Designing a nanobody against a staphylococcal YlxQ protein

A protein surface that mixes lysines and glutamines with aromatic rings poses a chemical problem. Covering a ring can pay, but any polar neighbor stripped of water needs a new partner. The target here, a YlxQ family RNA-binding protein from Staphylococcus, offered such a surface. All structures and binding effects described below were computed, and none was measured.

Target sequence: MKQPLLNFLGLAMRAGKVKSGESVILTEIKKQRLYLVLIASDASENTIKTLTNKCKSYHIPYRLISNRYELGEAVGKEARVNIGITDQGFAKKLISMIDE

Starting nanobody: EVQLVESGGGLVQPGGSLRLSCVGSGRTFSSLAVGWYRQAPGQEPEFLARIIPSLSANYADSVKGRFTISRDLAKSTVYLQMDYLKPEDTAVYYCNALNLKTLDEAWGQGTQVTVSS

Modelled complex:
């Protein structure tokens, strides 16, 4: 289950539909440019609180999944604790994969 | 499926006001988040405001204090009141409806707003 999710996230990255970096993600949330925010389950308590509070305030769905190293690898980085999905179709598919 | 029709656009002088309307069809419109975006030629679309089913609203910093979004559930209509209009507000304005749970999204065809002396 985890590998198909990470492979699909990699496809979204190659399609140019992914943003990452906390300051980038917070800005994109405020501008309503994200359809989903993925947060590494091993992110710090402060990071989780900051991201989830902002997502709730701006009505952006979010999911805590995986860990920073797996998420980073999927998007061509060493580690990432936050990933924003800029495309409706990719976001809907990712949510369906996570929630089943 | 939700269908959206915008109206209320037009030509207005700087400092003037317009009210845009977005009429939604379909039974689920009252349960959707409804927002306004604008796009000028050669520019990326810009988020302006969104109102959710509980009537809470969020605004882009660029329009806070000048634009007000509101919702009339009985008429299946969302309004964007635009005050103190500037030439920089010239754009096509689009209504957007979003299901916050499924992410299903619908767009109107747009209404032109031109602010010019």
């Amino acid at each position: 289950m985890k590998q198909p999710l990470l492979n699909f996230l990699g496809l979204a990255m190659r399609a140019g539909k992914v943003k990452s970096g906390e300051s980038v993600i917070l800005t994109e949330i405020k501008k309503q440019r994200l359809y989903l925010v993925l947060i590494a389950s091993d992110a710090s308590e402060n990071t989780i609180k900051t991201l989830t509070n902002k997502c709730k305030s701006y009505h952006i769905p979010y999911r805590l999944i995986s860990n920073r190293y797996e998420l980073g690898e999927a998007v061509g980085k060493e580690a990432r604790v936050n990933i924003g999905i800029t495309d409706q179709g990719f976001a809907k598919k990712l949510i369906s994969m996570i929630d089943e | 499926e939700v269908q959206l029709v915008e109206s209320g656009g037009g030509l207005v002088q700087p400092g003037g006001s317009l009210r845009l309307s977005c009429v939604g069809s379909g039974r689920t419109f009252s349960s959707l988040a409804v927002g306004w975006y604008r796009q000028a030629p050669g520019q990326e679309p810009e988020f302006l405001a969104r109102i959710i089913p509980s009537l809470s609203a969020n605004y882009a910093d660029s329009v806070k204090g000048r634009f007000t979004i509101s919702r009339d559930l009985a008429k299946s209509t969302v309004y964007l009141q635009m005050d103190y209009l500037k030439p920089e507000d010239t754009a096509v304005y689009y209504c957007n409806a979003l299901n916050l749970k499924t992410l299903d999204e619908a767009w109107g065809q747009g209404t032109q707003v031109t602010v010019s002396s």

Residues are numbered sequentially along each chain, not by an antibody scheme. Every mutation was made in the nanobody, and each mutant was built on and compared with the incumbent, the best design up to that point. The first incumbent was the starting nanobody, which could not be docked reliably.

Mutant 1. L103V, in CDR3, was predicted to weaken binding. Valine is shorter than leucine and has less nonpolar surface to offer, but neither design had a dependable pose in which to test that explanation.

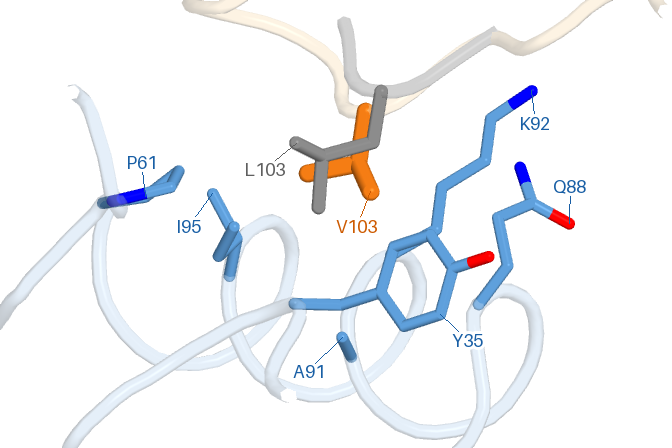
L103V near target Tyr35, Ala91 and Ile95, with the old side chain gray, the new one orange and target residues blue. Only one of the repeated predictions is pictured each time, with dashes for its possible hydrogen bonds; only those that persist from model to model count as bonds in the text.

Mutant 2. I52H, in CDR2, gave a predicted loss. A branched hydrocarbon became a polar ring, and with the binding mode still unresolved, no contact could account for the result.

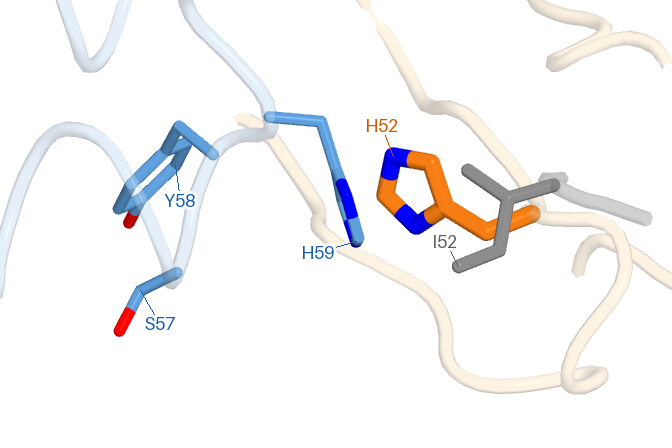
I52H with target Ser57, Tyr58 and His59.

Mutant 3. I52H/L100T was predicted to bind worse. It combined the CDR2 histidine with a smaller, more polar residue in CDR3. The pose remained uncertain, and the threonine's own effect could not be separated out.

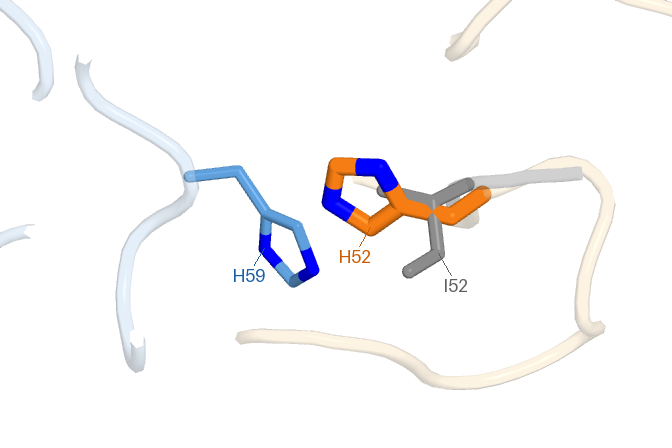
I52H with target His59.

Mutant 4. L100V was disfavored by the calculation. This CDR3 position stayed nonpolar but lost reach, which may have mattered, although there was no trustworthy complex to inspect.

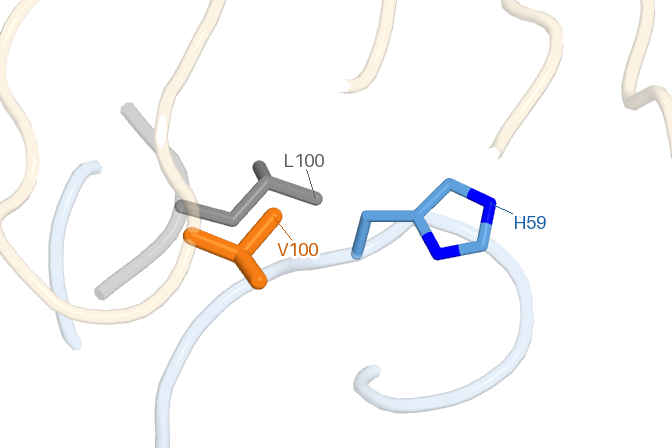
L100V with target His59.

Mutant 5. A57T, in CDR2, left predicted binding about the same. The larger, hydroxyl-bearing threonine found no lasting partner on the target, and the starting design remained the incumbent.

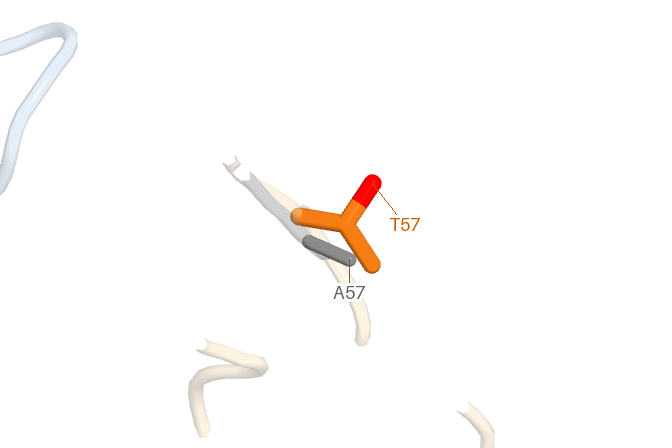
A57T, with no target residue near enough to draw.

Mutant 6. E105Q, in CDR3, was computed to be unfavorable. Glutamine keeps the shape of glutamate without its charge, so the carboxylate may have been useful. Neither design was placed firmly enough to show how.

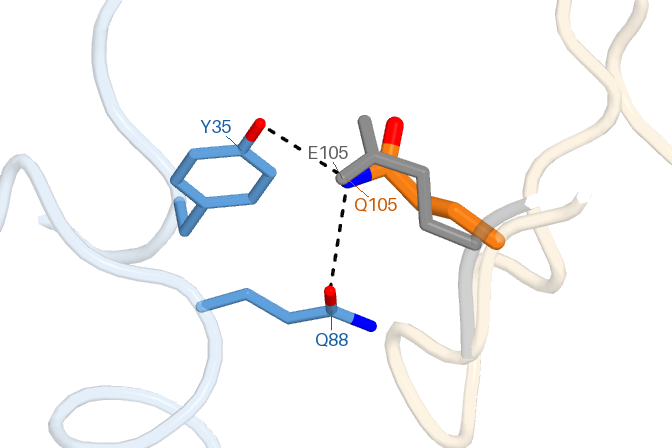
E105Q with target Tyr35 and Gln88.

Mutant 7. L98R, in CDR3, was predicted to strengthen binding. A defined pose emerged, with nanobody Arg98 lying against target Tyr35. Arginine's long chain and flat, charged tip suit an aromatic ring, which plausibly helped anchor the loop. This mutant became the incumbent.

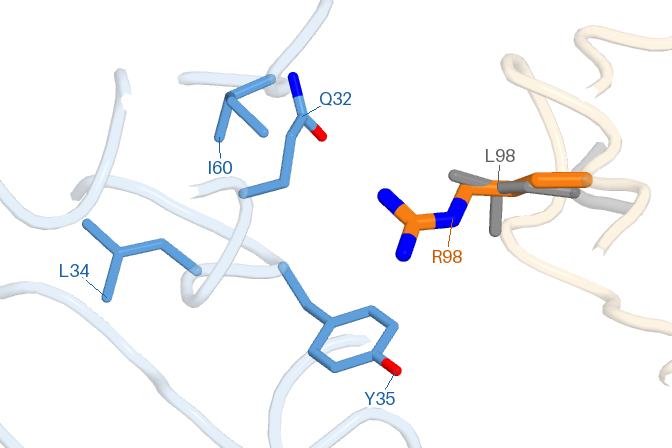
L98R with target Gln32, Leu34 and Tyr35.

Mutant 8. R50G/I52H, both in CDR2, produced a predicted gain. Nanobody Arg50 had hydrogen-bonded to target Gln32, whereas Gly50 only grazed target His59. His52 rested against that same histidine, as Ile52 had. Elsewhere, the backbone of nanobody Tyr59 gained a hydrogen bond to target Tyr58, and nanobody Leu103 settled onto target Tyr35 and Ala91. Removing the bulky arginine may have allowed a closer approach. However, R50G was never tested alone, and I52H had been disfavored on a different background, so the credit belonged to the pair. Both were carried forward.

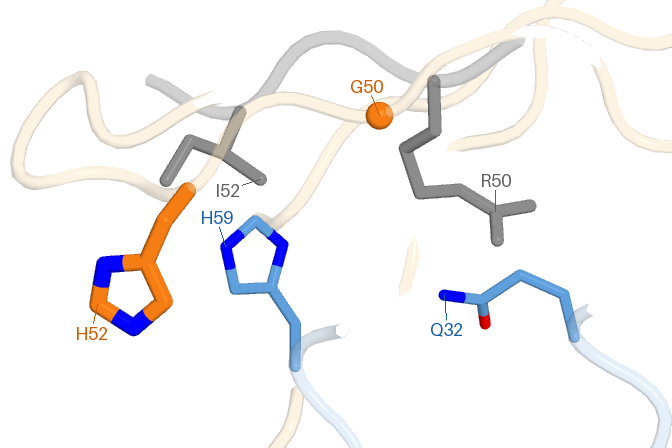
R50G/I52H with target Gln32 and His59.

Mutant 9. I51L/Y59D, in CDR2, was predicted to bind far worse. Position 51 brushed target His59 with either side chain. Nanobody Asp59 lost the backbone hydrogen bond that Tyr59 had made to target Tyr58, and the salt bridge from nanobody Asp61 to target Lys30 also disappeared. The segment may have shifted, but neither mutation could be blamed individually.

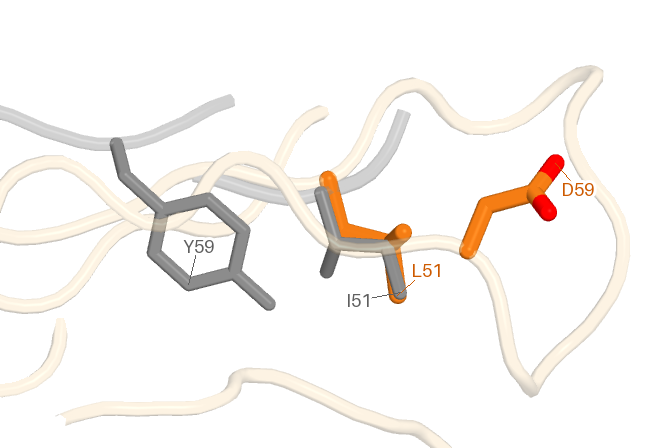
I51L/Y59D, with the old binder laid onto the new pose and no target residue near enough to draw.

Mutant 10. E105L brought a large predicted loss. Nanobody Glu105 had both leaned on target Tyr35 and hydrogen-bonded to it, and with leucine there was no longer a reliable pose. A hydrocarbon cannot accept a hydrogen bond. Since glutamine had also been disfavored, the charged acceptor seemed to matter.

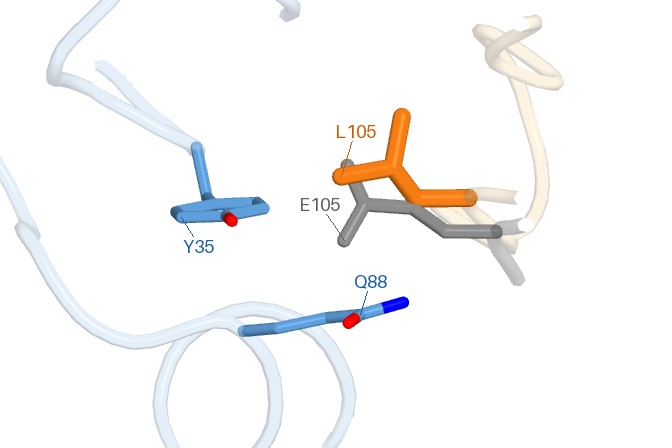
E105L with target Tyr35 and Gln88.

Mutant 11. S56R, in CDR2, made little difference to predicted binding. Serine had just reached target His59, and arginine added only a glancing contact with target Lys56, while the backbone bond from nanobody Tyr59 to target Tyr58 was lost. The position apparently had room for a long side chain but little use for this one. Ser56 was retained.

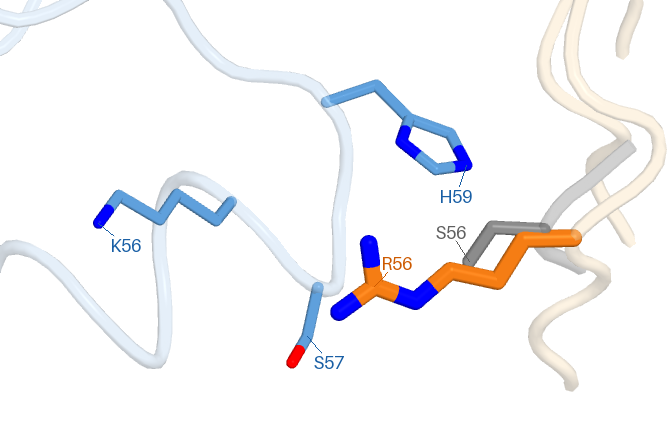
S56R with target Lys56, Ser57 and His59.

Mutant 12. G50E was computed to be strongly unfavorable. Nanobody Gly50 had sat at the edge of target His59, and glutamate left the complex without a settled orientation. Crowding or a buried charge could explain this. The position had now fared better with glycine than with either long, charged residue, though the arginine comparison involved a second mutation.

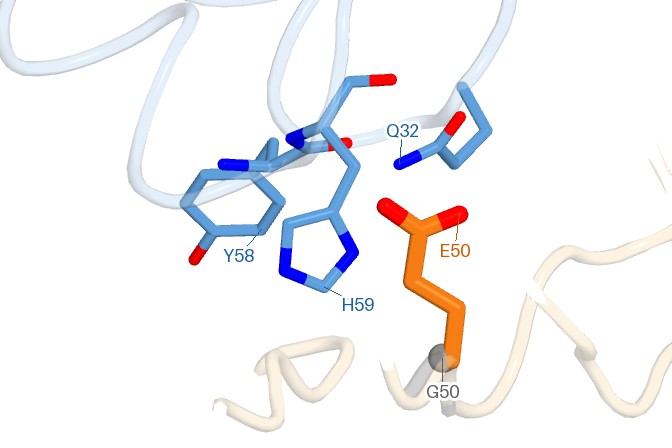
G50E laid onto the earlier design's pose, with target Gln32, Tyr58 and His59.

Mutant 13. S56F/E105I was predicted to weaken binding greatly. No dependable pose remained, so the light contact of nanobody Ser56 with target His59 and the hold of Glu105 on target Tyr35 could no longer be found. The resemblance to E105L suggested that losing the glutamate was enough, but the phenylalanine's share was unknown.

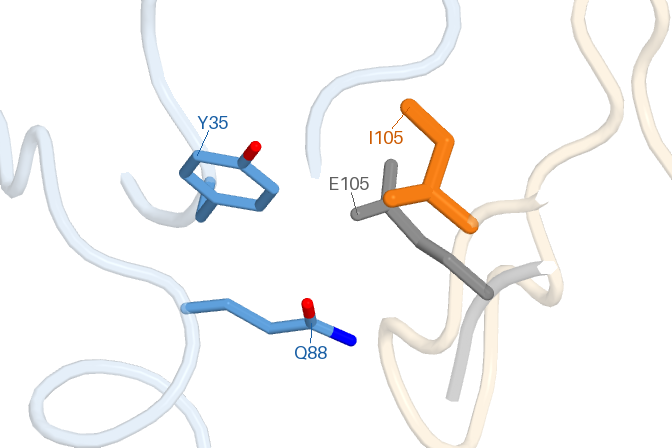
E105I with target Tyr35 and Gln88.

Mutant 14. K101R, in CDR3, was favored by the calculation. Both residues are positively charged, and neither touched the target consistently, so the contacts did not explain the gain. Arg101 joined the incumbent.

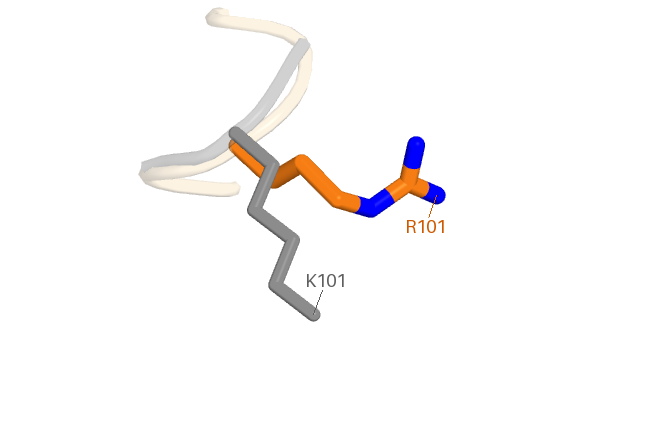
K101R, with no target residue near enough to draw.

Mutant 15. R98L, a return to the starting residue, was predicted to bind much worse. Nanobody Arg98 had lain against target Tyr35, and without it the pose became uncertain again. The same exchange had now been made in both directions on different backgrounds, good evidence that this spot wanted arginine's reach or charge rather than simply a greasy side chain.

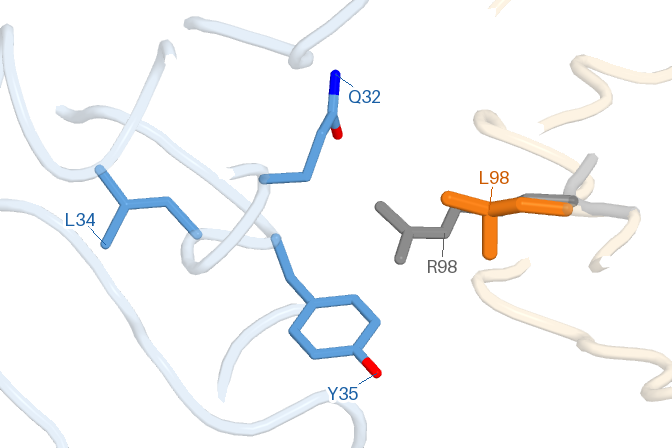
R98L laid onto the earlier design's pose, with target Gln32, Leu34 and Tyr35.

Mutant 16. N58V, in CDR2, was computed to be favorable. Nanobody Asn58 had touched target Tyr58 and hydrogen-bonded to target His59 and the backbone of target Ser57. Valine gave up those bonds and nestled against Ser57 and Tyr58, and the backbone bond from nanobody Tyr59 to target Tyr58 went as well. Interface hydrogen bonds often do little more than replace bonds to water, so a snug nonpolar contact may have been worth more. Val58 was carried forward.

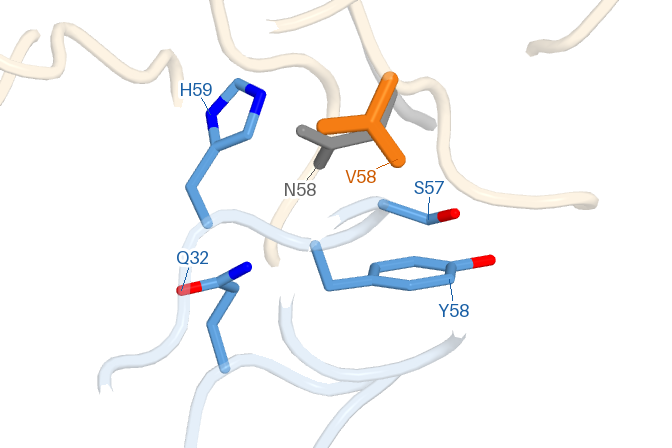
N58V with target Ser57, Tyr58 and His59.

Mutant 17. V58T caused a large predicted loss. Threonine has nearly the shape of valine, with a hydroxyl in place of a methyl, and it still lay against target Ser57 and Tyr58. Yet target His59 lost its contact with nanobody Leu55 and its hydrogen bond to the backbone of nanobody Ser56. A poorly satisfied hydroxyl may have displaced the loop, consistent with valine also outperforming polar asparagine.

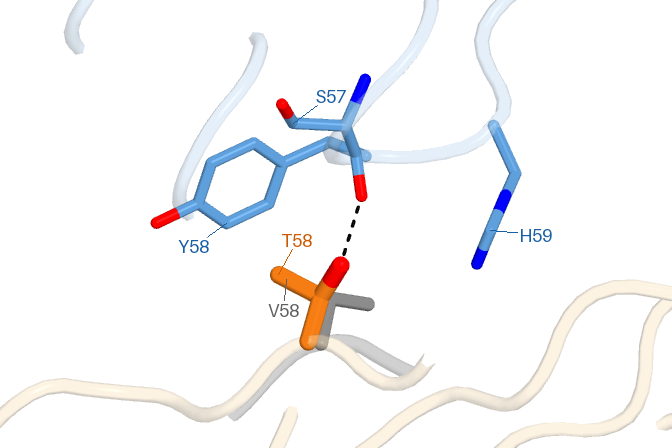
V58T with target Ser57, Tyr58 and His59.

The best design overall was mutant 16, carrying R50G/I52H/N58V/L98R/K101R. It was predicted to bind far better than the starting nanobody, and its interface was modelled with confidence.

Final sequence: EVQLVESGGGLVQPGGSLRLSCVGSGRTFSSLAVGWYRQAPGQEPEFLAGIHPSLSAVYADSVKGRFTISRDLAKSTVYLQMDYLKPEDTAVYYCNARNLRTLDEAWGQGTQVTVSS

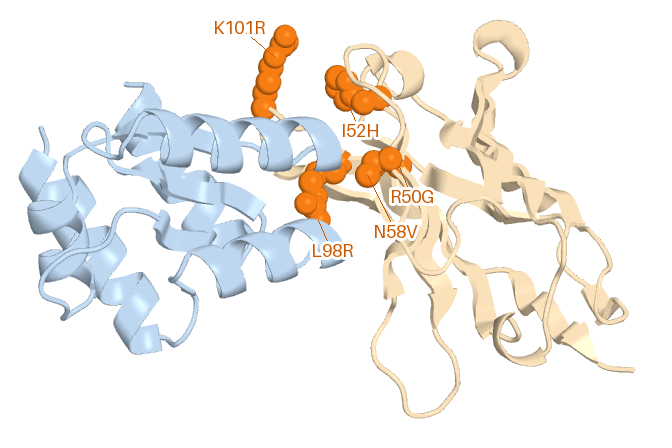
The final complex, with the target pale blue, the nanobody pale orange and side chains that differ from the start as orange spheres.

What the predictions favored was, above all, a close fit around two target rings, Tyr35 and His59. At Tyr35 they called for arginine at nanobody position 98 and a hydrogen-bonding glutamate at 105. Nanobody Leu103 covered the same ring along with target Pro61, Ala91, Lys92 and Ile95, and its backbone hydrogen-bonded to target Gln88. Target His59 was surrounded by nanobody His52, Leu55 and Leu100 and bonded to the backbone of Ser56. Nearby, the calculation preferred glycine at nanobody position 50, adopted together with His52, and a compact nonpolar valine at 58 against target Ser57 and Tyr58.

Other contacts in the model went untested by mutation. Nanobody Asp61 and Asp104 formed salt bridges with target Lys30 and Lys92, respectively, and framework Tyr37 and Phe47 lay against target Gln32. Arginine was preferred at nanobody position 101 for no visible reason.

The predictions argued against leucine at nanobody position 98, an uncharged residue at 105, a long charged side chain at 50, a polar one at 58, and the I51L/Y59D pair. They also disfavored shortening Leu100 or Leu103 to valine, though that evidence came from designs without a reliable pose.